# Design review: a nanobody against a Bacteroidota FAD-binding protein

The target was an FAD-binding protein from Bacteroidota, possibly a single domain of it.

Target sequence: MMDYIVKISSAEWINHDVLKVTTNKPKGYTFIPGQATNLTINKPGLDKKSAPFTFTSTPDKPYLEFIIKIYADHNGFTNELQQVKPGDELKIGDP

Starting nanobody: QVQLQESGGGSVQAGGSLRLSCVASGSVFSIKKADWYRQAPGKQRELVAGIIESGSTYYGDFVKGRFTISRDNAKNTVYLQMDSLKPEDTAVYYCAALILTRSNYVNKYWGHGTQVTVSS

Predicted starting complex, target first:
């Protein structure tokens, strides 16, 4: 089981409750379309929750992309994800 | 420190108009997203309108083209133009925003609310 640290390059709202997050892709990181990975915010105070999300970029891209529905009325991972910005880090698992 | 303050509420007759303002003051770098909510007595709070950083807007179904959200980034202000008001629009209206502060963190803030009363 290996965790990777990735840096957020963009965090953009697509609509009122969907956030598109892009990151770098770690060297040698490969996946099959339809796979998911576990995401954790790599920031003190926000690093206690995690949840799995499907990759929305194709495997050949030099970046990773996730399109995530935000549940702002819950006390869960996606509610905290609203606080990220470019330059922040995520911890991701294997595909 | 960031604060949101609403203004522009009041009483109007059905068919009338009001313009609400929400001013973000303090350590504001940018507004990433802003929403207007409303809550009538005994009812759950409901989303009225929103605007995201790209400028795209959305509206609750009950708005039916009567309200327009807009923003002035230079003034850190979000507006809600409310036209063709109905008695059913009577509520306290709240501004909420996700704000990137000058201290380089993002947080959600709420205003105190402003009363809108529409009489028959």
């Amino acid at each position: 089981m290996m965790d990777y640290i990735v840096k957020i390059s963009s965090a953009e709202w697509i609509n009122h409750d969907v956030l598109k997050v892009t990151t770098n892709k770690p060297k040698g990181y490969t996946f099959i379309p339809g796979q998911a990975t576990n995401l954790t915010i790599n920031k003190p105070g926000l690093d206690k929750k995690s949840a799995p999300f499907t990759f929305t970029s194709t495997p050949d891209k030099p970046y990773l992309e996730f399109i995530i529905k935000i549940y702002a009325d819950h006390n869960g991972f996606t509610n905290e994800l609203q606080q990220v910005k470019p330059g922040d880090e995520l911890k991701i698992g294997d595909p | 420190q960031v604060q949101l303050q609403e203004s522009g509420g009041g009483s109007v007759q059905a068919g009338g108009s009001l313009r609400l303002s929400c001013v973000a003051s303090g350590s504001v770098f940018s507004i990433k997203k802003a929403d207007w909510y409303r809550q009538a007595p005994g009812k759950q709070r409901e989303l009225v309108a929103g605007i995201i950083e790209s400028g795209s807007t959305y509206y609750g179904d009950f708005v039916k083209g009567r309200f327009t959200i807009s923003r002035d980034n230079a003034k850190n202000t979000v507006y809600l133009q409310m036209d063709s008001l109905k008695p059913e629009d009577t509520a306290v209206y709240y501004c909420a925003a996700l704000i990137l502060t000058r201290s380089n963190y993002v947080n959600k803030y709420w205003g105190h609310g402003t009363q809108v009363t529409v009489s028959s």

The target site comprised a strand (Trp13, Ile14, Asn15), helical residues (Asn79, Gln82, Gln83) and loop residues (His16, Ala72, Val84, Lys85). Numbering is sequential along each chain rather than by an antibody scheme, and all substitutions were in the binder. Every structure and effect described here was computed, not measured.

## Round 1

Leu98→Lys, in CDR3, was predicted to compromise affinity severely. Leucine had rested against target Trp13 and Gln82, whereas the variant could not be placed reliably. Burying a charge beside the tryptophan was probably costly. The starting sequence remained the working design.

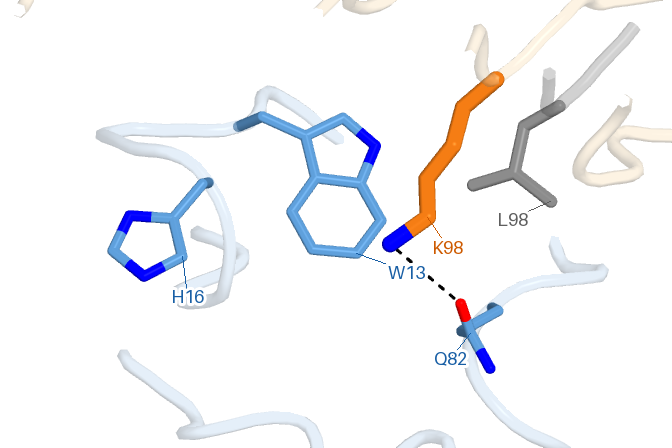
Leu98→Lys near target Trp13, His16 and Gln82, with the old side chain gray, the new one orange and target residues blue. These views use one predicted model apiece and draw its polar contacts as dashes; the description keeps to bonds found in a majority of the models.

## Round 2

Leu98→Val and Val106→Met, both in CDR3, had a strongly favorable effect on predicted binding. Val98 kept the contact with target Gln82 but lost Trp13, while Met106 retained target Gln83 and added Lys85. Methionine's reach may have helped, though neither substitution was tested alone. Both were carried forward.

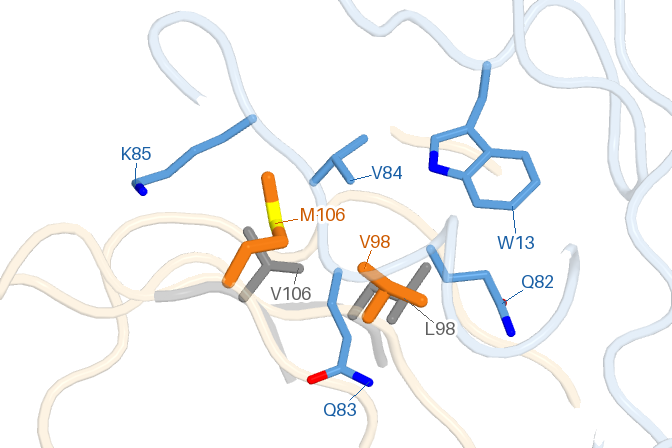
Leu98→Val and Val106→Met with target Trp13, Gln82, Gln83 and Lys85.

## Round 3

Lys33→Gln, in CDR1, made the modelled binder far less sticky toward the target. Lysine had lain against target Trp13 and hydrogen-bonded to the His16 backbone. Shorter, neutral glutamine presumably could not do both, and no dependable binding arrangement emerged. Lys33 stayed.

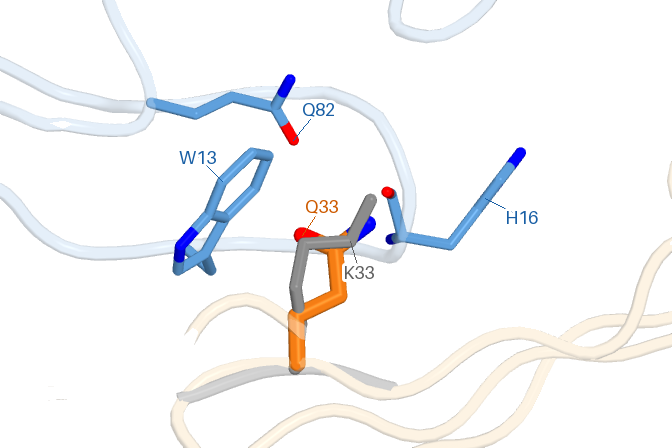
Lys33→Gln, overlaid on the earlier pose, with target Trp13, His16 and Gln82.

## Round 4

Tyr58→Asp, in CDR2, boosted predicted affinity and was adopted. Tyrosine had only leaned on target His16, while aspartate also hydrogen-bonded to its backbone, plausibly a better use of a polar loop. Elsewhere, binder Lys33 gained a hydrogen bond to target Gln82, and binder Leu47 and Lys108 met target His16 and Gln83, respectively.

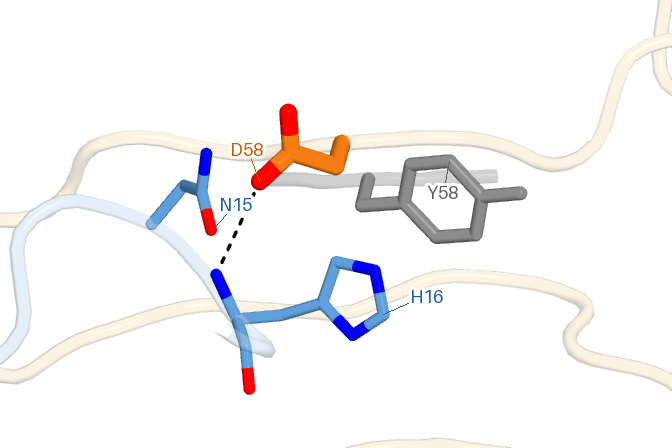
Tyr58→Asp beside target Asn15 and His16.

## Round 5

The computed effect of Asp35→Thr, in CDR1, was favorable. Aspartate had only grazed target His16, but threonine settled against it, perhaps because a small neutral group was easier to bury. Binder Asp58 now hydrogen-bonded to that histidine's side chain instead of its backbone, and binder Lys33 also packed against it. Binder Asn107 gained a hydrogen bond to target Gln83, while binder Trp110 left target Asp73. Thr35 joined the working design.

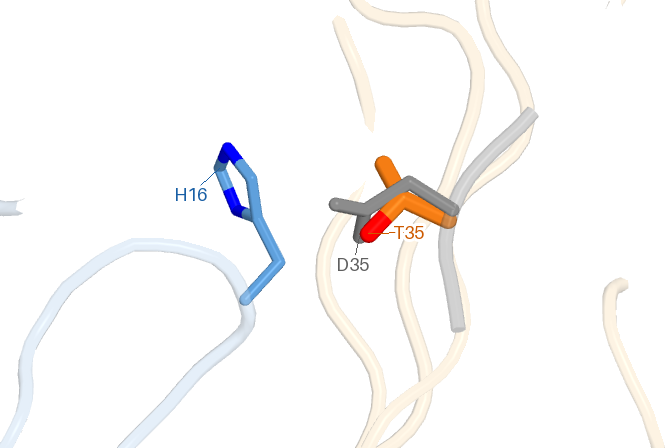
Asp35→Thr beside target His16.

## Round 6

Ile52→Phe, in CDR2, was predicted to leave the binder much less sticky. Isoleucine had covered target Trp13, Ile14 and Asn15, whereas phenylalanine touched Asn15 and His16. The ring seemed too bulky for the same seat on the strand, and Ile52 was retained.

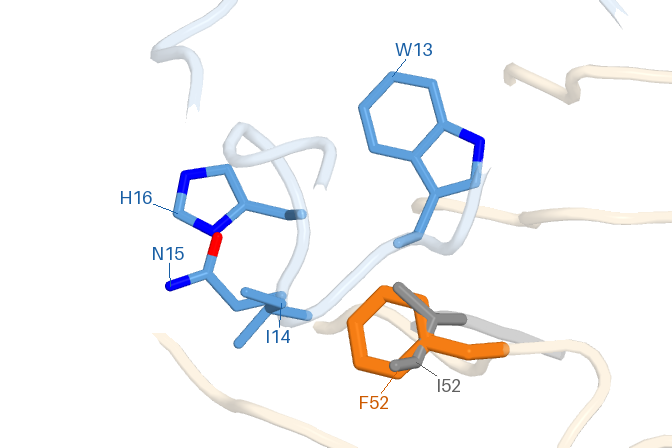
Ile52→Phe with target Trp13 through His16.

## Round 7

Tyr105→Asn, in CDR3, left predicted affinity about the same. Tyrosine had merely brushed target Gln83, and asparagine made no lasting contact, suggesting a peripheral position. Binder Asn107 lost its hydrogen bond without evident cost. The working design was unchanged.

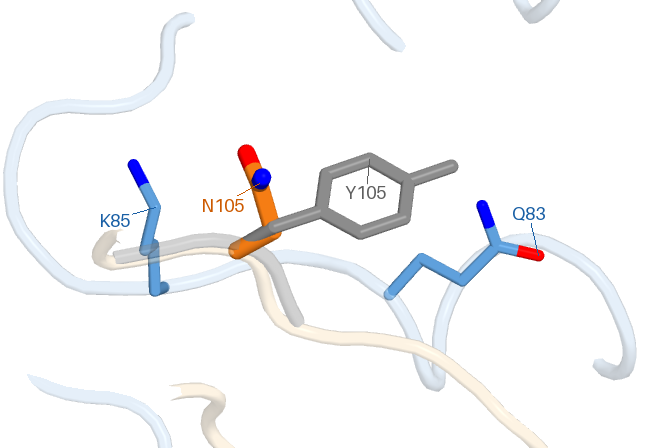
Tyr105→Asn near target Gln83 and Lys85.

## Round 8

Ile52→Val with Tyr105→Leu had essentially no effect on computed binding, and neither was kept. Valine, branched and nonpolar like isoleucine, preserved the contacts with target Trp13, Ile14 and Asn15. Leu105 lost tyrosine's faint touch on target Gln83. Binder Asp58 added contact with target Asn15 and a hydrogen bond to the His16 backbone, with no net benefit.

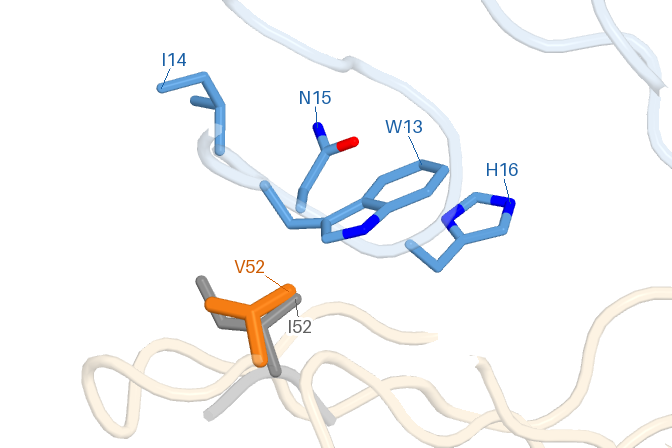
Ile52→Val with target Trp13 through His16.

## Round 9

Ile52→Asp sharply reduced the binder's predicted stickiness and was discarded. Where isoleucine had fitted along the target strand, the variant gave no trustworthy placement. Taken with phenylalanine and valine, this suggested a need for both modest size and nonpolar character.

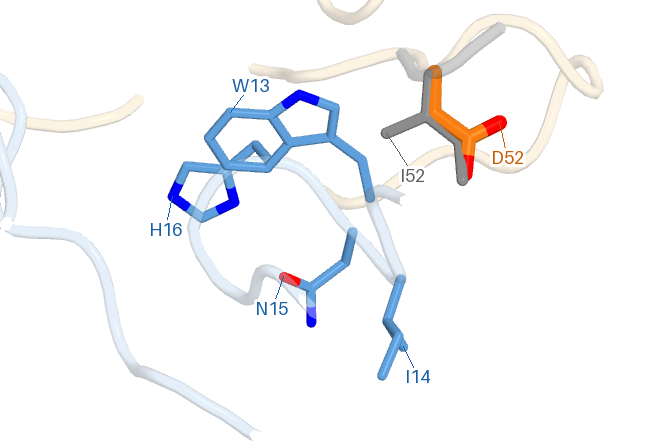
Ile52→Asp, overlaid on the earlier pose, with target Trp13 through His16.

## Round 10

Asn107→Gln, in CDR3, spared predicted affinity without improving it. The longer amide gave up the hydrogen bond to target Gln83 and only skimmed that residue. Binder Lys108 may have compensated, forming a salt bridge with target Glu80 and a backbone hydrogen bond to Gln83. Asn107 stayed.

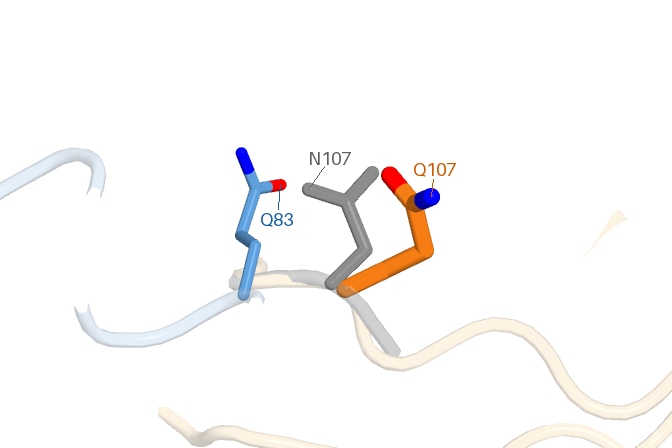
Asn107→Gln beside target Gln83.

## Round 11

Asp58→Met with Lys108→Gly, in CDR2 and CDR3, was unfavorable for predicted binding. Methionine lost aspartate's hydrogen bond to target His16 and scarcely reached Asn15 or His16, while glycine gave up lysine's contact with target Asn79. Hydrogen bonds to target Gln82 and Gln83 also disappeared, despite some new packing elsewhere. The cost could not be assigned to either substitution, and both were dropped.

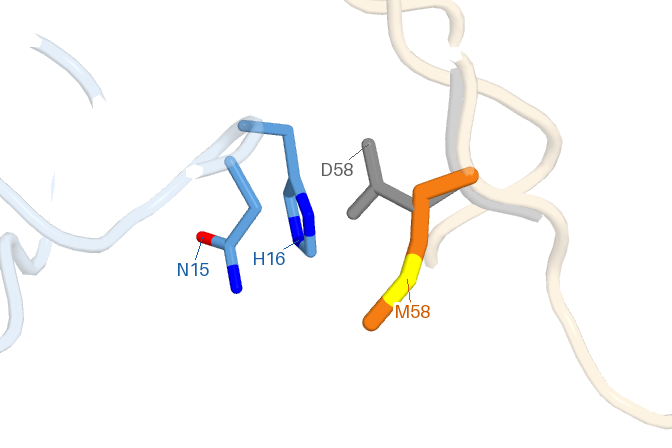
Asp58→Met beside target Asn15 and His16.

## Round 12

Met106→Leu rendered the modelled binder neither more nor less sticky. Both side chains lay against target Gln83 and Lys85, so nonpolar reach appeared to matter more than the sulfur. The working design kept methionine.

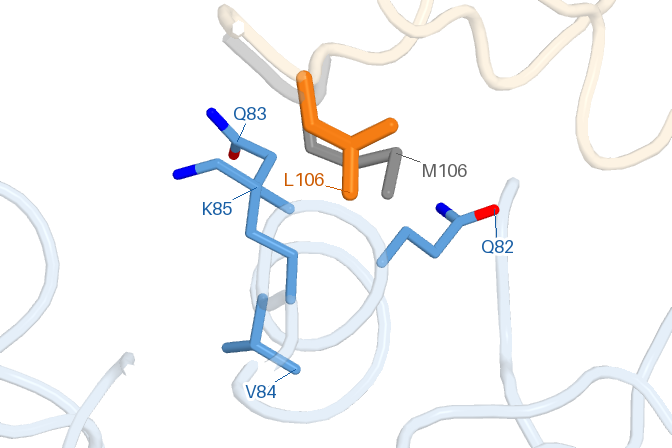
Met106→Leu with target Gln82 through Lys85.

## Round 13

Gly50→Asp, in CDR2, greatly compromised predicted affinity and was rejected. Glycine had hardly met target His16. Aspartate pressed against it, and the binder lost hydrogen bonds to target Gln82 and Gln83 and contact with Asn79. Added bulk or charge may have nudged the binder away from the helix.

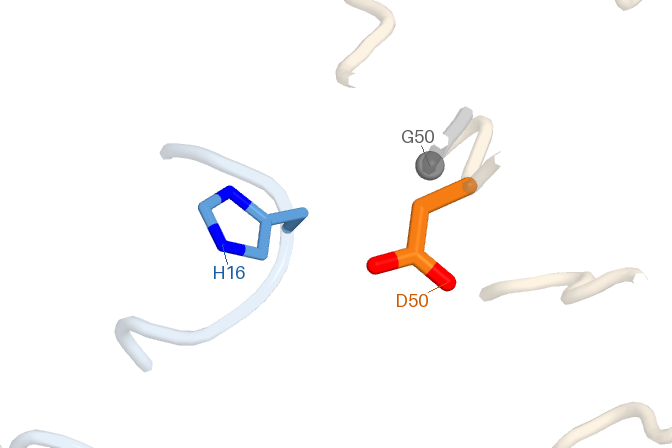
Gly50→Asp beside target His16.

## Round 14

Thr35→Leu with Asp58→Ser had an unfavorable computed effect. Leucine still rested on target His16, while serine kept a hydrogen bond to it but lost aspartate's packing. Binder Asn107 lost its bond to target Gln83, and binder Lys108 rearranged along the helix. Either substitution could have been responsible, and neither was retained.

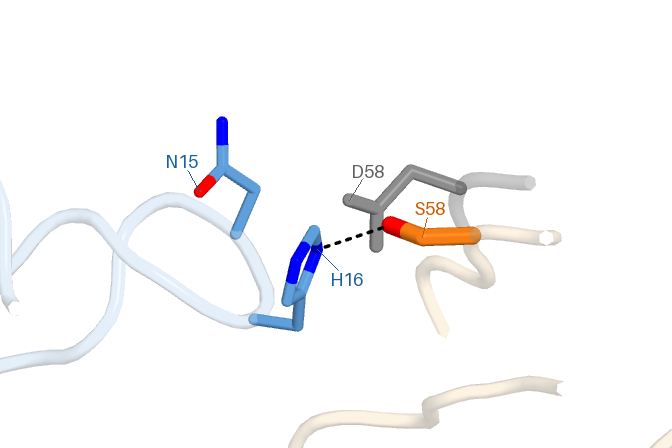
Asp58→Ser beside target Asn15 and His16.

## Round 15

Asn104→Ser, in CDR3, left the binder about as sticky in the prediction. The shorter serine nearly lost asparagine's contact with target Lys85, which therefore seemed to contribute little. Asn104 remained.

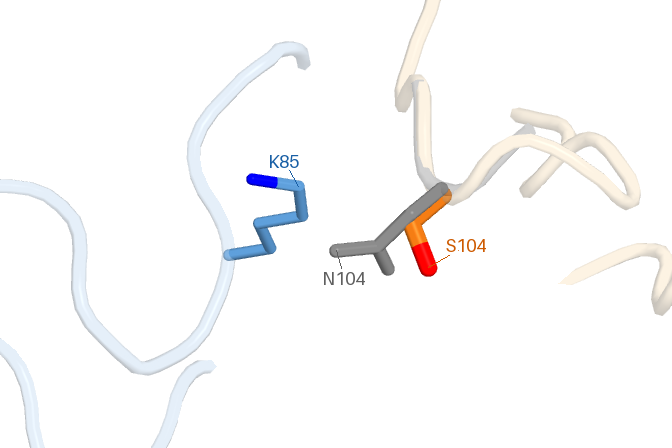
Asn104→Ser beside target Lys85.

## Round 16

Lys33→Asp with Lys108→Arg severely weakened predicted affinity. Lys33 had linked target Trp13, His16 and Gln82, and Lys108 had touched target Asn79, but the variant had no reliably modelled complex. Round 3 made the charge reversal at position 33 the likelier cause, although arginine was never tested alone. Both were discarded.

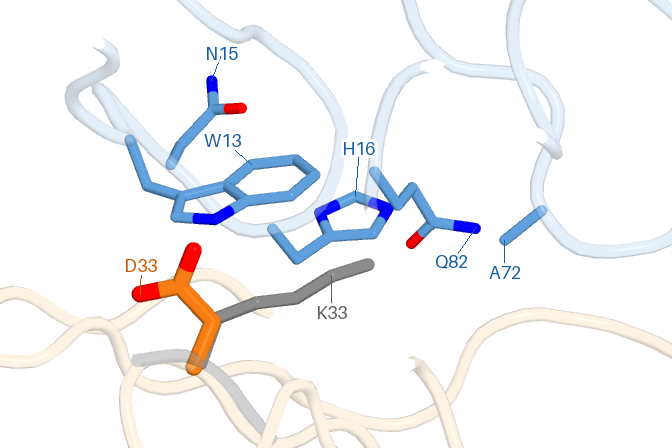
Lys33→Asp, overlaid on the earlier pose, with target Trp13, His16 and Gln82.

## Round 17

The predicted effect of Lys108→Ile was negligible, and it was not adopted. Isoleucine traded contact with target Asn79 for a glancing touch on Gln82. Binder Asp58 gained a hydrogen bond to the target His16 backbone as binder Asn107 lost its bond to target Gln83, changes that may have balanced out.

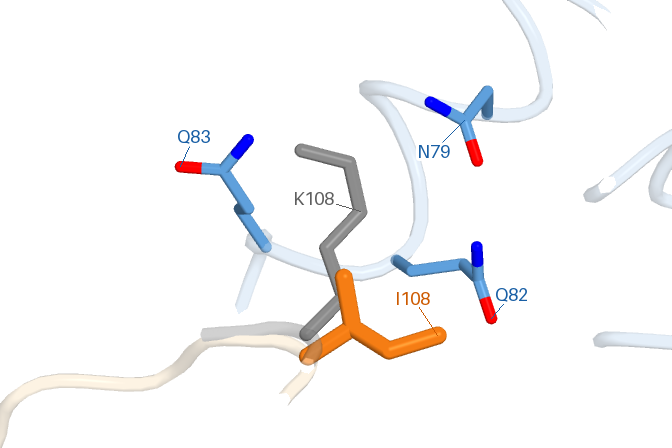
Lys108→Ile with target Asn79, Gln82 and Gln83.

## The final design and what the target wants

The best design came from round 5 and carried Asp35→Thr, Tyr58→Asp, Leu98→Val and Val106→Met. Its predicted binding was far better than that of the starting nanobody, and its interface was modelled with confidence.

Final sequence: QVQLQESGGGSVQAGGSLRLSCVASGSVFSIKKATWYRQAPGKQRELVAGIIESGSTDYGDFVKGRFTISRDNAKNTVYLQMDSLKPEDTAVYYCAAVILTRSNYMNKYWGHGTQVTVSS

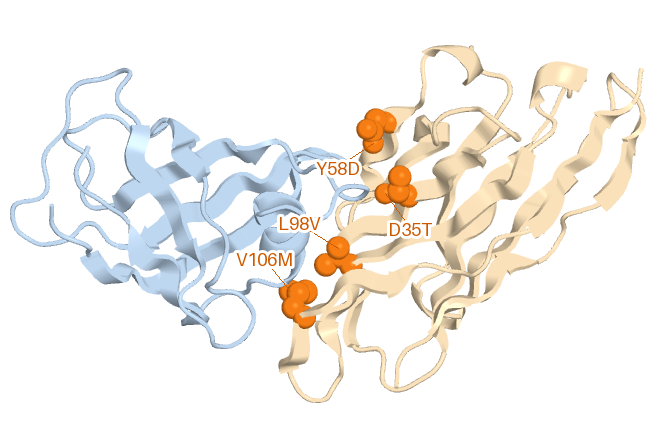
The final complex, with the target pale blue, the binder pale orange and side chains that differ from the start as orange spheres.

The predictions favored a binder built around target Trp13 and His16. At binder position 33 they favored lysine, whose long chain packed on both while it hydrogen-bonded to the His16 backbone and Gln82. Position 52 suited a compact, branched nonpolar residue, isoleucine or valine. Around the histidine, the preferred binder residues were Thr35 for packing, Asp58 for packing and hydrogen bonding, and Gly50, apparently for room, with framework Leu47 alongside.

In CDR3, the predictions favored Val98, which touched target Trp13 and Gln82 in the final model, paired with methionine or leucine at 106 across target Gln83 and Lys85. Binder positions 104, 105, 107 and 108 each tolerated a single substitution without gain.

They disfavored replacing Lys33, lysine at 98, aspartate at 50 or 52, and phenylalanine at 52. Both variants that replaced Asp58 also fared worse, though each carried a second substitution.